# Designing a minibinder for a putative short chain dehydrogenase

An isoleucine with its backbone free for pairing lies at the center of this site on a putative short chain dehydrogenase from Pseudomonadota. A 76-residue minibinder lays its first strand alongside it and rests its first helix on a neighboring hydrophobic surface. All structures and binding outcomes here come from prediction, not measurement.

Target sequence: MGAFTGKTVLILGGSRGIGAAIVRRFVTDGANVRFTYAGSKDAAEHLAQETGATAVFTDSADRDAVIDVVRKSGALDILVVNAGIGVFGEALELNADDIDRLFKINIHAPYHASVEAARQMPEGGRILIIGSVNGDRMPVAGMAAYAASKSALQGMARGLARDFGPAWDHHQRRPARAN

Starting binder: MTIADIIMKVLELMKKSGSAKPFLLQPIIVEVDGKPRIRLKPIFLGDPDDPEEVEFYKNAKKLIEELEEEMDKEEQ

Predicted complex (target, then binder):
Amino acid sequence: MGAFTGKTVLILGGSRGIGAAIVRRFVTDGANVRFTYAGSKDAAEHLAQETGATAVFTDSADRDAVIDVVRKSGALDILVVNAGIGVFGEALELNADDIDRLFKINIHAPYHASVEAARQMPEGGRILIIGSVNGDRMPVAGMAAYAASKSALQGMARGLARDFGPAWDHHQRRPARAN
Amino acid sequence: MTIADIIMKVLELMKKSGSAKPFLLQPIIVEVDGKPRIRLKPIFLGDPDDPEEVEFYKNAKKLIEELEEEMDKEEQ
């Protein structure tokens, strides 16, 4: 019996690792799955062919693209946010554009995807955010921006959990956000 | 048995909460028997004075820990 039969699922960052494994398991459990990728096109296409899931190119650093892929999922039952990167090195030597990209992927994308999903999720919709893998005991220099993004993700998720609580669920007919 | 199996079980547990509230899992790397292992740490996002939110968090944490123990036994 498929535990997710008939559910519509979107996975941000689904071409490798934990994300790809989740894509396979949702399909096996009967879900209609879409997943995003940015840097692993061959892996994404192979996974799509293997599973029948739909691969969608979406750079998580592109806010409008992230919002768009969520909107196009319709009555989205489950959002899994698994996209994240690490940028490491001495703070005085790191490329500022790489740091900005880290914040866009690790902070902004989870925020915007979650908000957009909540606007259109039917009753019982679920949002799971998976943080980037790291060791809690990486005390060496060169992790400041990554550590900041980890902390921001927790604070953001706490705020959204409060915002999307029981009062939010009373407005299940919330209109789609106008462009 | 994989990390994906654990995540699917967590999603089934979340169905009972009936809410679009985000749930946050933080993977961490720990040492078990001298070898690196991935653990999934649920992050409590609720009100610590709300017994339903505390109970949900405790149930999720217990479920994850039990499944992680099963994974460790399979790798022996």
């Amino acid at each position: 019996m498929g535990a997710f039969t008939g559910k519509t699922v979107l996975i941000l960052g689904g071409s490798r690792g934990i994300g790809a494994a989740i894509v396979r398991r949702f399909v096996t459990d009967g879900a209609n799955v879409r997943f995003t990728y940015a840097g692993s096109k061959d892996a994404a296409e192979h996974l799509a062919q293997e599973t029948g899931a739909t691969a969608v190119f979406t750079d998580s650093a592109d806010r409008d693209a992230v919002i768009d892929v969520v909107r196009k999922s319709g009555a989205l039952d489950i959002l899994v946010v698994n996209a994240g990167i690490g940028v490491f090195g001495e703070a005085l030597e790191l490329n500022a554009d790489d740091i900005d990209r880290l914040f866009k992927i690790n902070i902004h994308a989870p925020y915007h995807a979650s908000v957009e999903a909540a606007r259109q999720m039917p009753e019982g919709g679920r949002i799971l955010i998976i943080g980037s893998v790291n060791g809690d005991r990486m005390p060496v220099a060169g992790m400041a921006a990554y550590a900041a993004s980890k902390s921001a993700l927790q604070g953001m998720a706490r705020g959204l959990a409060r915002d999307f609580g029981p009062a939010w669920d009373h407005h299940q007919r919330r209109p789609a956000r106008a462009n | 048995m994989t990390i994906a199996d654990i995540i699917m079980k967590v999603l089934e547990l979340m169905k009972k909460s009936g809410s679009a509230k985000p749930f946050l899992l933080q993977p961490i790397i720990v040492e078990v028997d001298g070898k690196p292992r991935i653990r999934l740490k649920p992050i409590f996002l609720g009100d610590p004075d709300d017994p339903e939110e505390v109970e949900f968090y405790k149930n999720a944490k217990k479920l994850i820990e039990e499944l992680e123990e099963e994974m460790d036994k399979e790798e022996q």

Each mutant is made from and compared with the parent sequence, the best design up to that point.

## 1. P27L

Q: What happens when P27L puts leucine in the binder's first strand?

A: Computed binding goes down. Leucine keeps proline's contacts with target I130 and V133, reaches I18, and forms a backbone hydrogen bond with G131. These gains do not explain the loss, though proline's ring may hold the strand in a useful shape.

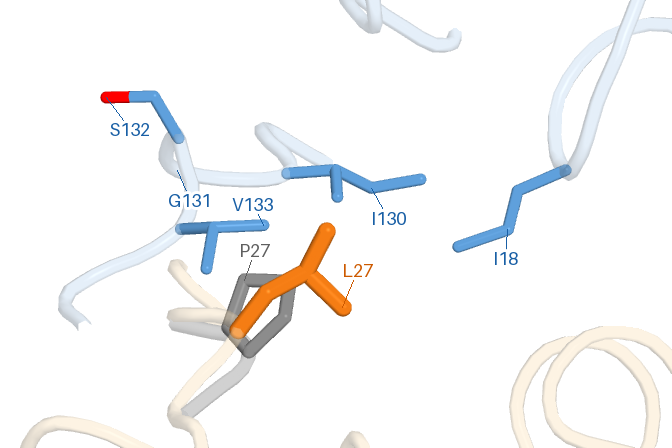
P27L near target I18, I130, G131 and V133, with the old side chain gray, the new one orange and target residues blue. Each close-up shows one of several predicted models, with close polar atoms joined by dashes; only those that persist from model to model count as bonds in the text.

## 2. K21Y/Q26A

Q: How does the binder fare with K21Y in the loop before that strand and Q26A within it?

A: It scores far below the parent sequence in predicted binding. Tyrosine trades target F164 for P166. Alanine loses glutamine's contacts with target G131 and K150 and its hydrogen bond to the S132 backbone. Either swap, or both, could be responsible.

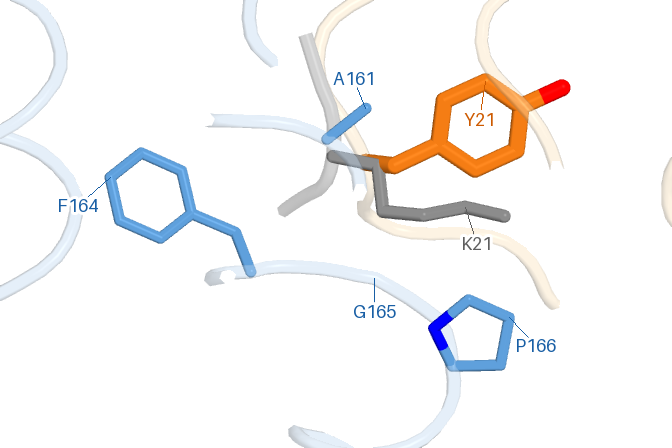
K21Y beside target A161, F164, G165 and P166.

## 3. F23I

Q: What does F23I do to the binder's strand?

A: The swap is computed to be unfavorable. Phenylalanine pairs its backbone with target I127 and I129 and leans on L128. Isoleucine retains the last two but loses the I127 bond, suggesting that its branched side chain disturbs strand pairing.

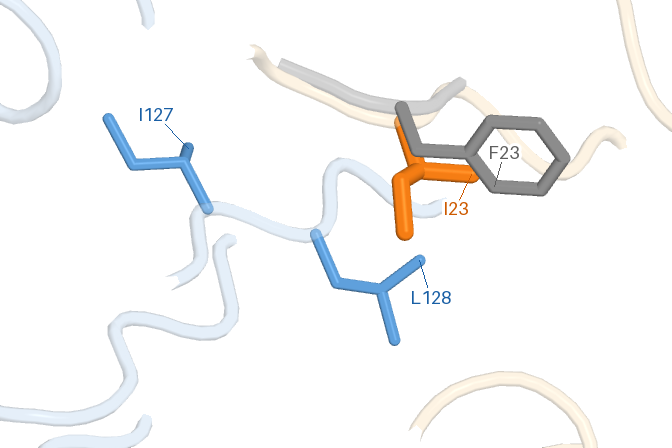
F23I beside target I127 and L128.

## 4. K15M/Q26E

Q: What follows from combining K15M in the binder's first helix with Q26E in its strand?

A: Computed binding goes up, and this mutant becomes the parent sequence. Methionine keeps lysine's contact with target R126 and adds K7 and I78, while removing a positive charge from a basic neighborhood. Glutamate exchanges glutamine's G131 and S132 contacts for a salt bridge with target K150. Both swaps make chemical sense, but their contributions cannot be separated.

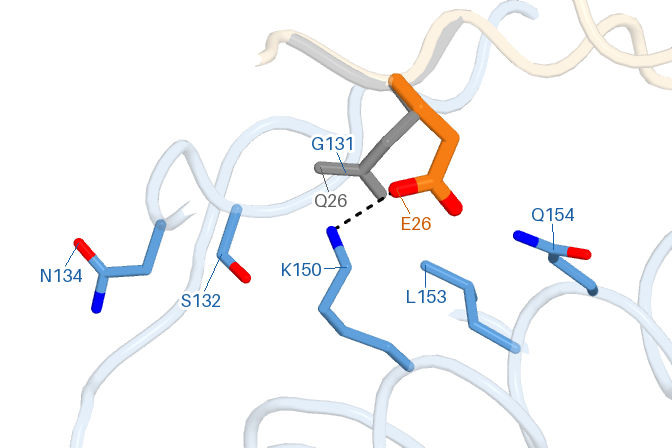
Q26E among target G131, S132, K150 and Q154.

## 5. F23A/E26S

Q: What if F23A/E26S shortens two side chains on the binder's strand?

A: Computed binding holds about level, and the parent sequence stays. Alanine loses target L128 but preserves the backbone bonds to I127 and I129. Serine only grazes target K150. Unless the swaps offset each other, neither the aromatic ring nor the salt bridge seems essential.

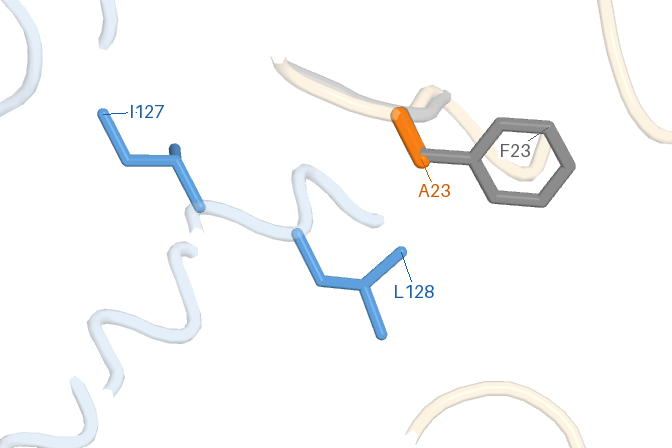
F23A beside target I127 and L128.

## 6. K21R

Q: How does K21R, which keeps the binder loop's positive charge, compare?

A: Predicted binding is essentially unchanged, so lysine remains. It only brushes the target around A161, whereas arginine rests against A161 and hydrogen-bonds to its backbone. The cost of immobilizing a flexible side chain may cancel that gain.

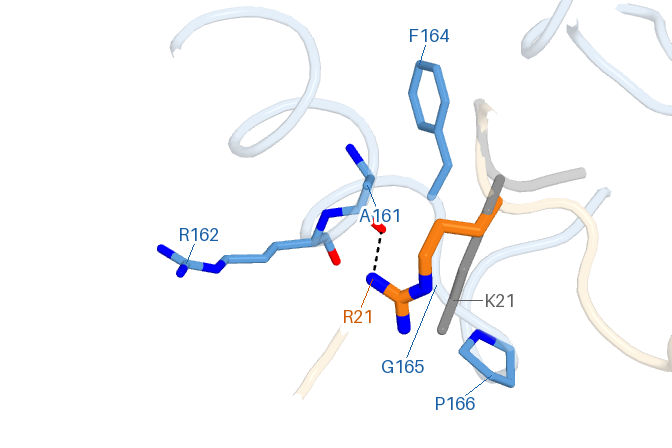
K21R near target A161, F164, G165 and P166.

## 7. G46F

Q: What comes of G46F in a later binder loop?

A: The swap is computed to be neutral and is not kept. Glycine skims target R162, and phenylalanine finds no lasting partner. Binder F44 also loses its backbone hydrogen bond to target R158, apparently at little cost.

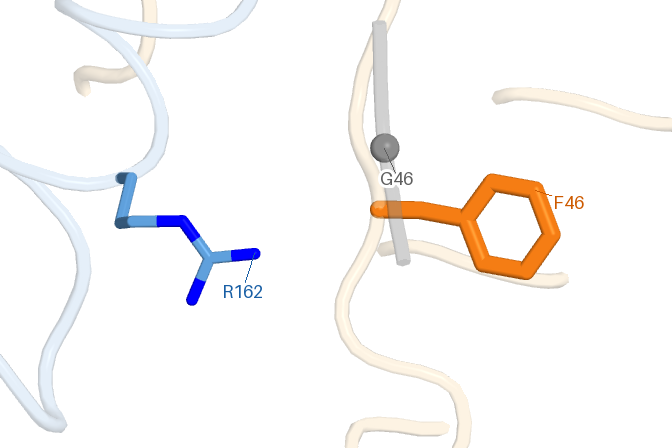
G46F near target R162.

## 8. L11W

Q: How does the binder's first helix respond to L11W?

A: Computed binding goes down sharply. Leucine sits against target F4, F26 and L128. Tryptophan keeps these and adds I78, V80, R126 and I127, but the binder's I7, M14 and M15 lose target I130, L128 and K7, respectively. The large ring probably props the helix away from its seat.

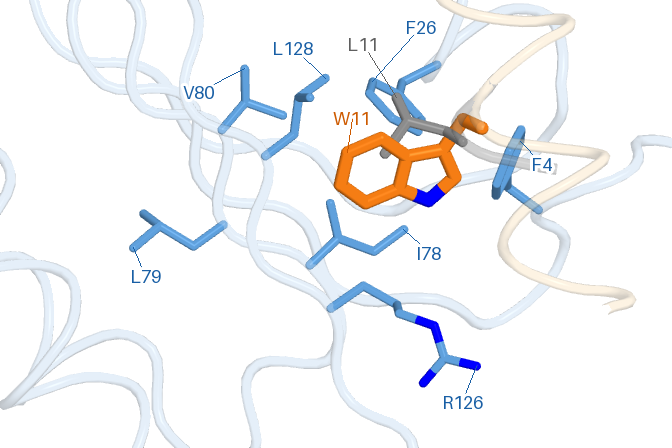
L11W among target F4, F26, I78, V80 and L128.

## 9. A20G

Q: What is the effect of A20G in the loop linking the binder's first helix and strand?

A: This mutant scores above the parent sequence in predicted binding and replaces it. Alanine lightly touches target G125, while glycine also skims R126 and W168. Nearby, binder G18 gains a backbone hydrogen bond to target R126. Glycine permits backbone angles that are costly for alanine, which may let the loop settle better.

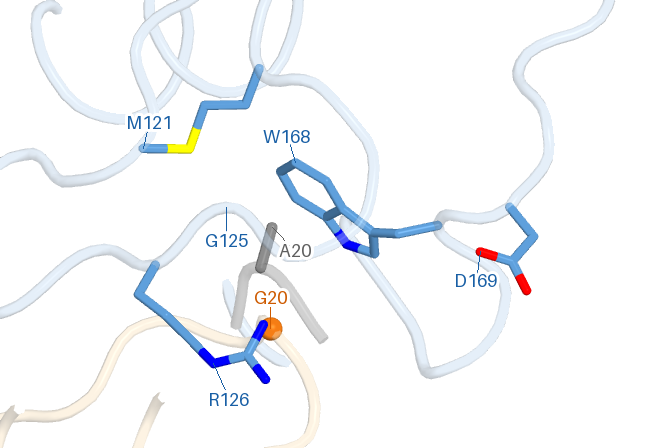
A20G near target G125, R126 and W168.

## 10. K21R

Q: With glycine now next door, what does K21R do?

A: Again computed binding hardly moves, and lysine stays. Both side chains contact target A161 and G165, and arginine adds its hydrogen bond to the A161 backbone. That bond shows no clear benefit in either background.

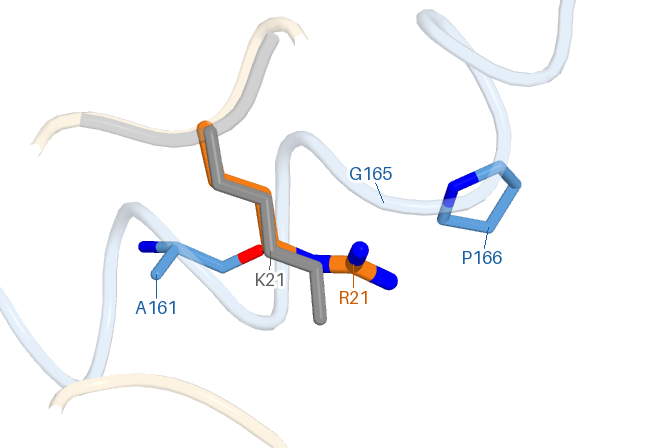
K21R beside target A161, G165 and P166.

## 11. F23H

Q: What happens when F23H gives the binder's strand a more polar ring?

A: The swap is computed to be strongly unfavorable. The binder shifts, and histidine contacts target W168 instead of L128, keeping the I127 backbone bond but losing the one to I129. Binder L11 and M14 also leave target L128. Phenylalanine and alanine preserve both backbone bonds, while isoleucine and histidine each lose one, so pairing seems to matter more than bulk.

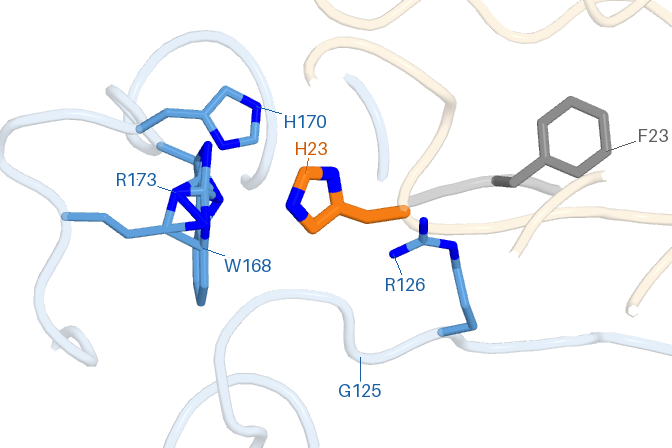
F23H near target G125, R126 and W168, with the old binder overlaid on the new pose.

## 12. L11F

Q: How does L11F fare in the binder's first helix?

A: It scores below the parent sequence in predicted binding. Phenylalanine adds target I78 and V80 to leucine's F4, F26 and L128, but binder I7 again loses target I130. The pocket appears sized for leucine, with the larger of the two aromatics costing more.

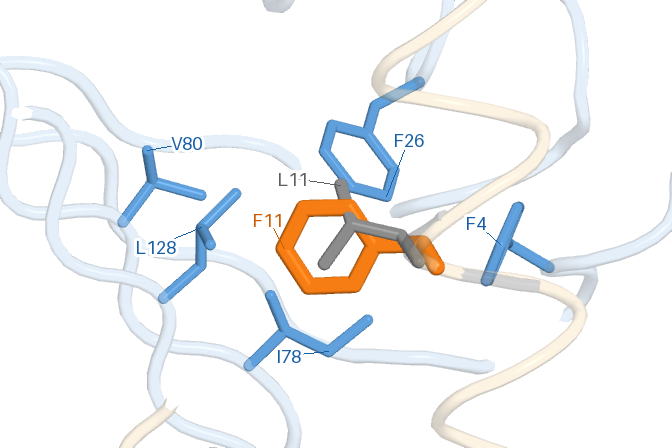
L11F among target F4, F26, I78, V80 and L128.

## 13. L25Y/I29L

Q: What do the strand swaps L25Y/I29L do together?

A: Computed binding goes down steeply. Tyrosine preserves leucine's contact with target L128 and its backbone bonds to I129 and G131, while L29 has a weaker hold on target V133 than I29. Binder M14, M15 and G18 lose target L128, I78 and R126, respectively. Tyrosine may crowd the helix, but neither swap is tested alone.

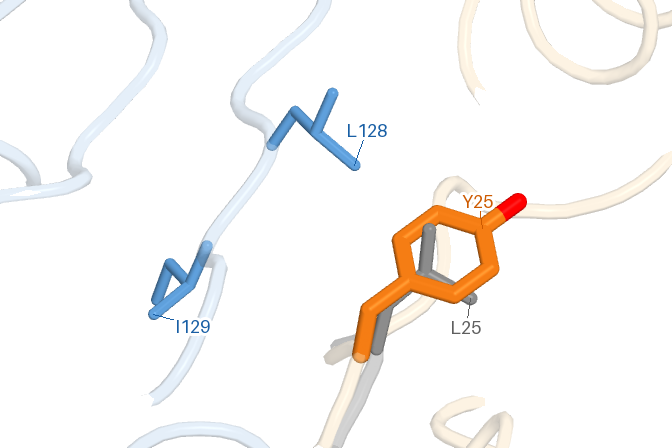
L25Y beside target L128 and I129.

## 14. F44W

Q: What results from F44W in the binder's later loop?

A: The mutant scores about even with the parent sequence in predicted binding and is set aside. Both residues hydrogen-bond to target R158 through their backbone, which probably makes the choice of ring unimportant.

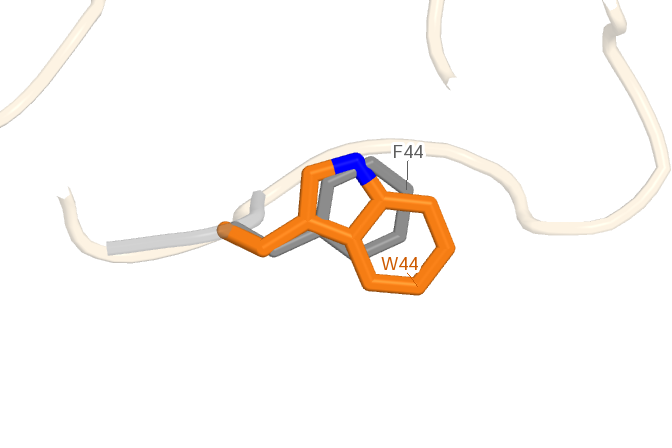
F44W, with no target residue close enough to be drawn.

## 15. P22L

Q: What does P22L do at the start of the binder's strand?

A: The swap is computed to be favorable and is kept. Proline contacts target I127, A161 and F164. Leucine gives up F164 but adds I129, A157 and L160, apparently filling the hydrophobic gap between the target's strands and helix. Binder K21 now pairs its backbone with target I127, and S17 takes over G18's hydrogen bond to target R126.

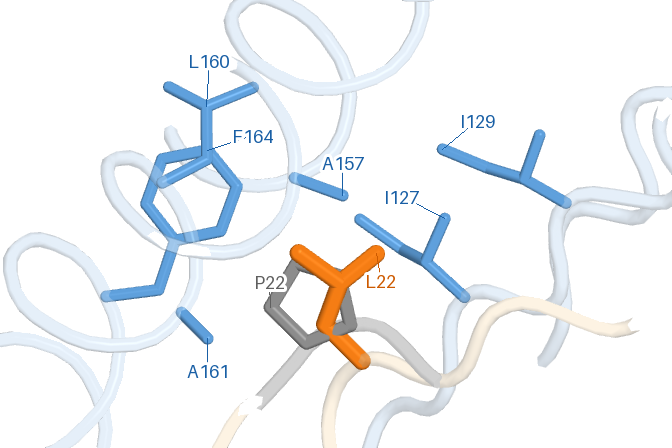
P22L among target I127, I129, A157, L160, A161 and F164.

## The best design

The overall best carries K15M/A20G/P22L/Q26E. Its computed binding is far above that of the starting binder, and its interface is predicted with confidence.

Final binder: MTIADIIMKVLELMMKSGSGKLFLLEPIIVEVDGKPRIRLKPIFLGDPDDPEEVEFYKNAKKLIEELEEEMDKEEQ

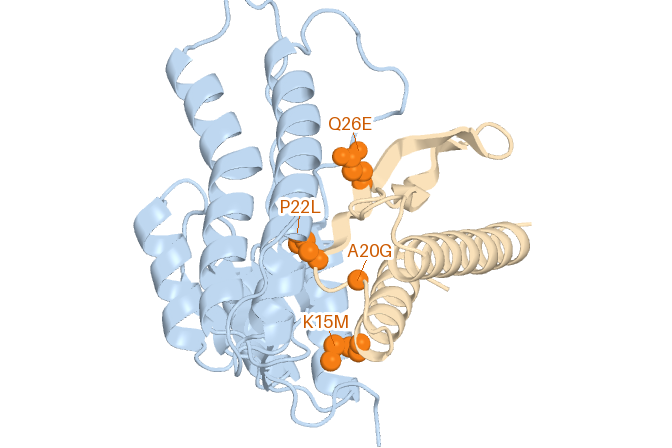
The final complex, with the target pale blue, the binder pale orange and side chains that differ from the start as orange spheres.

## What this target wants

The predictions favor unbroken backbone pairing of binder positions 21, 23 and 25 with target I127, I129 and G131. Along that strand they prefer leucine at 22, phenylalanine or possibly alanine at 23, and proline at 27. Binder L24, L25 and I29 supply further hydrophobic contacts.

In the helix, binder I7, M8 and L11 cover the surface formed by target F4, I22, F26 and L128, and glycine suits loop position 20. Methionine at 15 and glutamate at 26, facing target K150, are favored as a pair.

The predictions argue against aromatics at 11, isoleucine or histidine at 23, leucine at 27, and the combinations K21Y/Q26A and L25Y/I29L. K21R, F44W and G46F offer no computed advantage. Extra contacts seem most useful when the helix stays seated and the strand stays paired.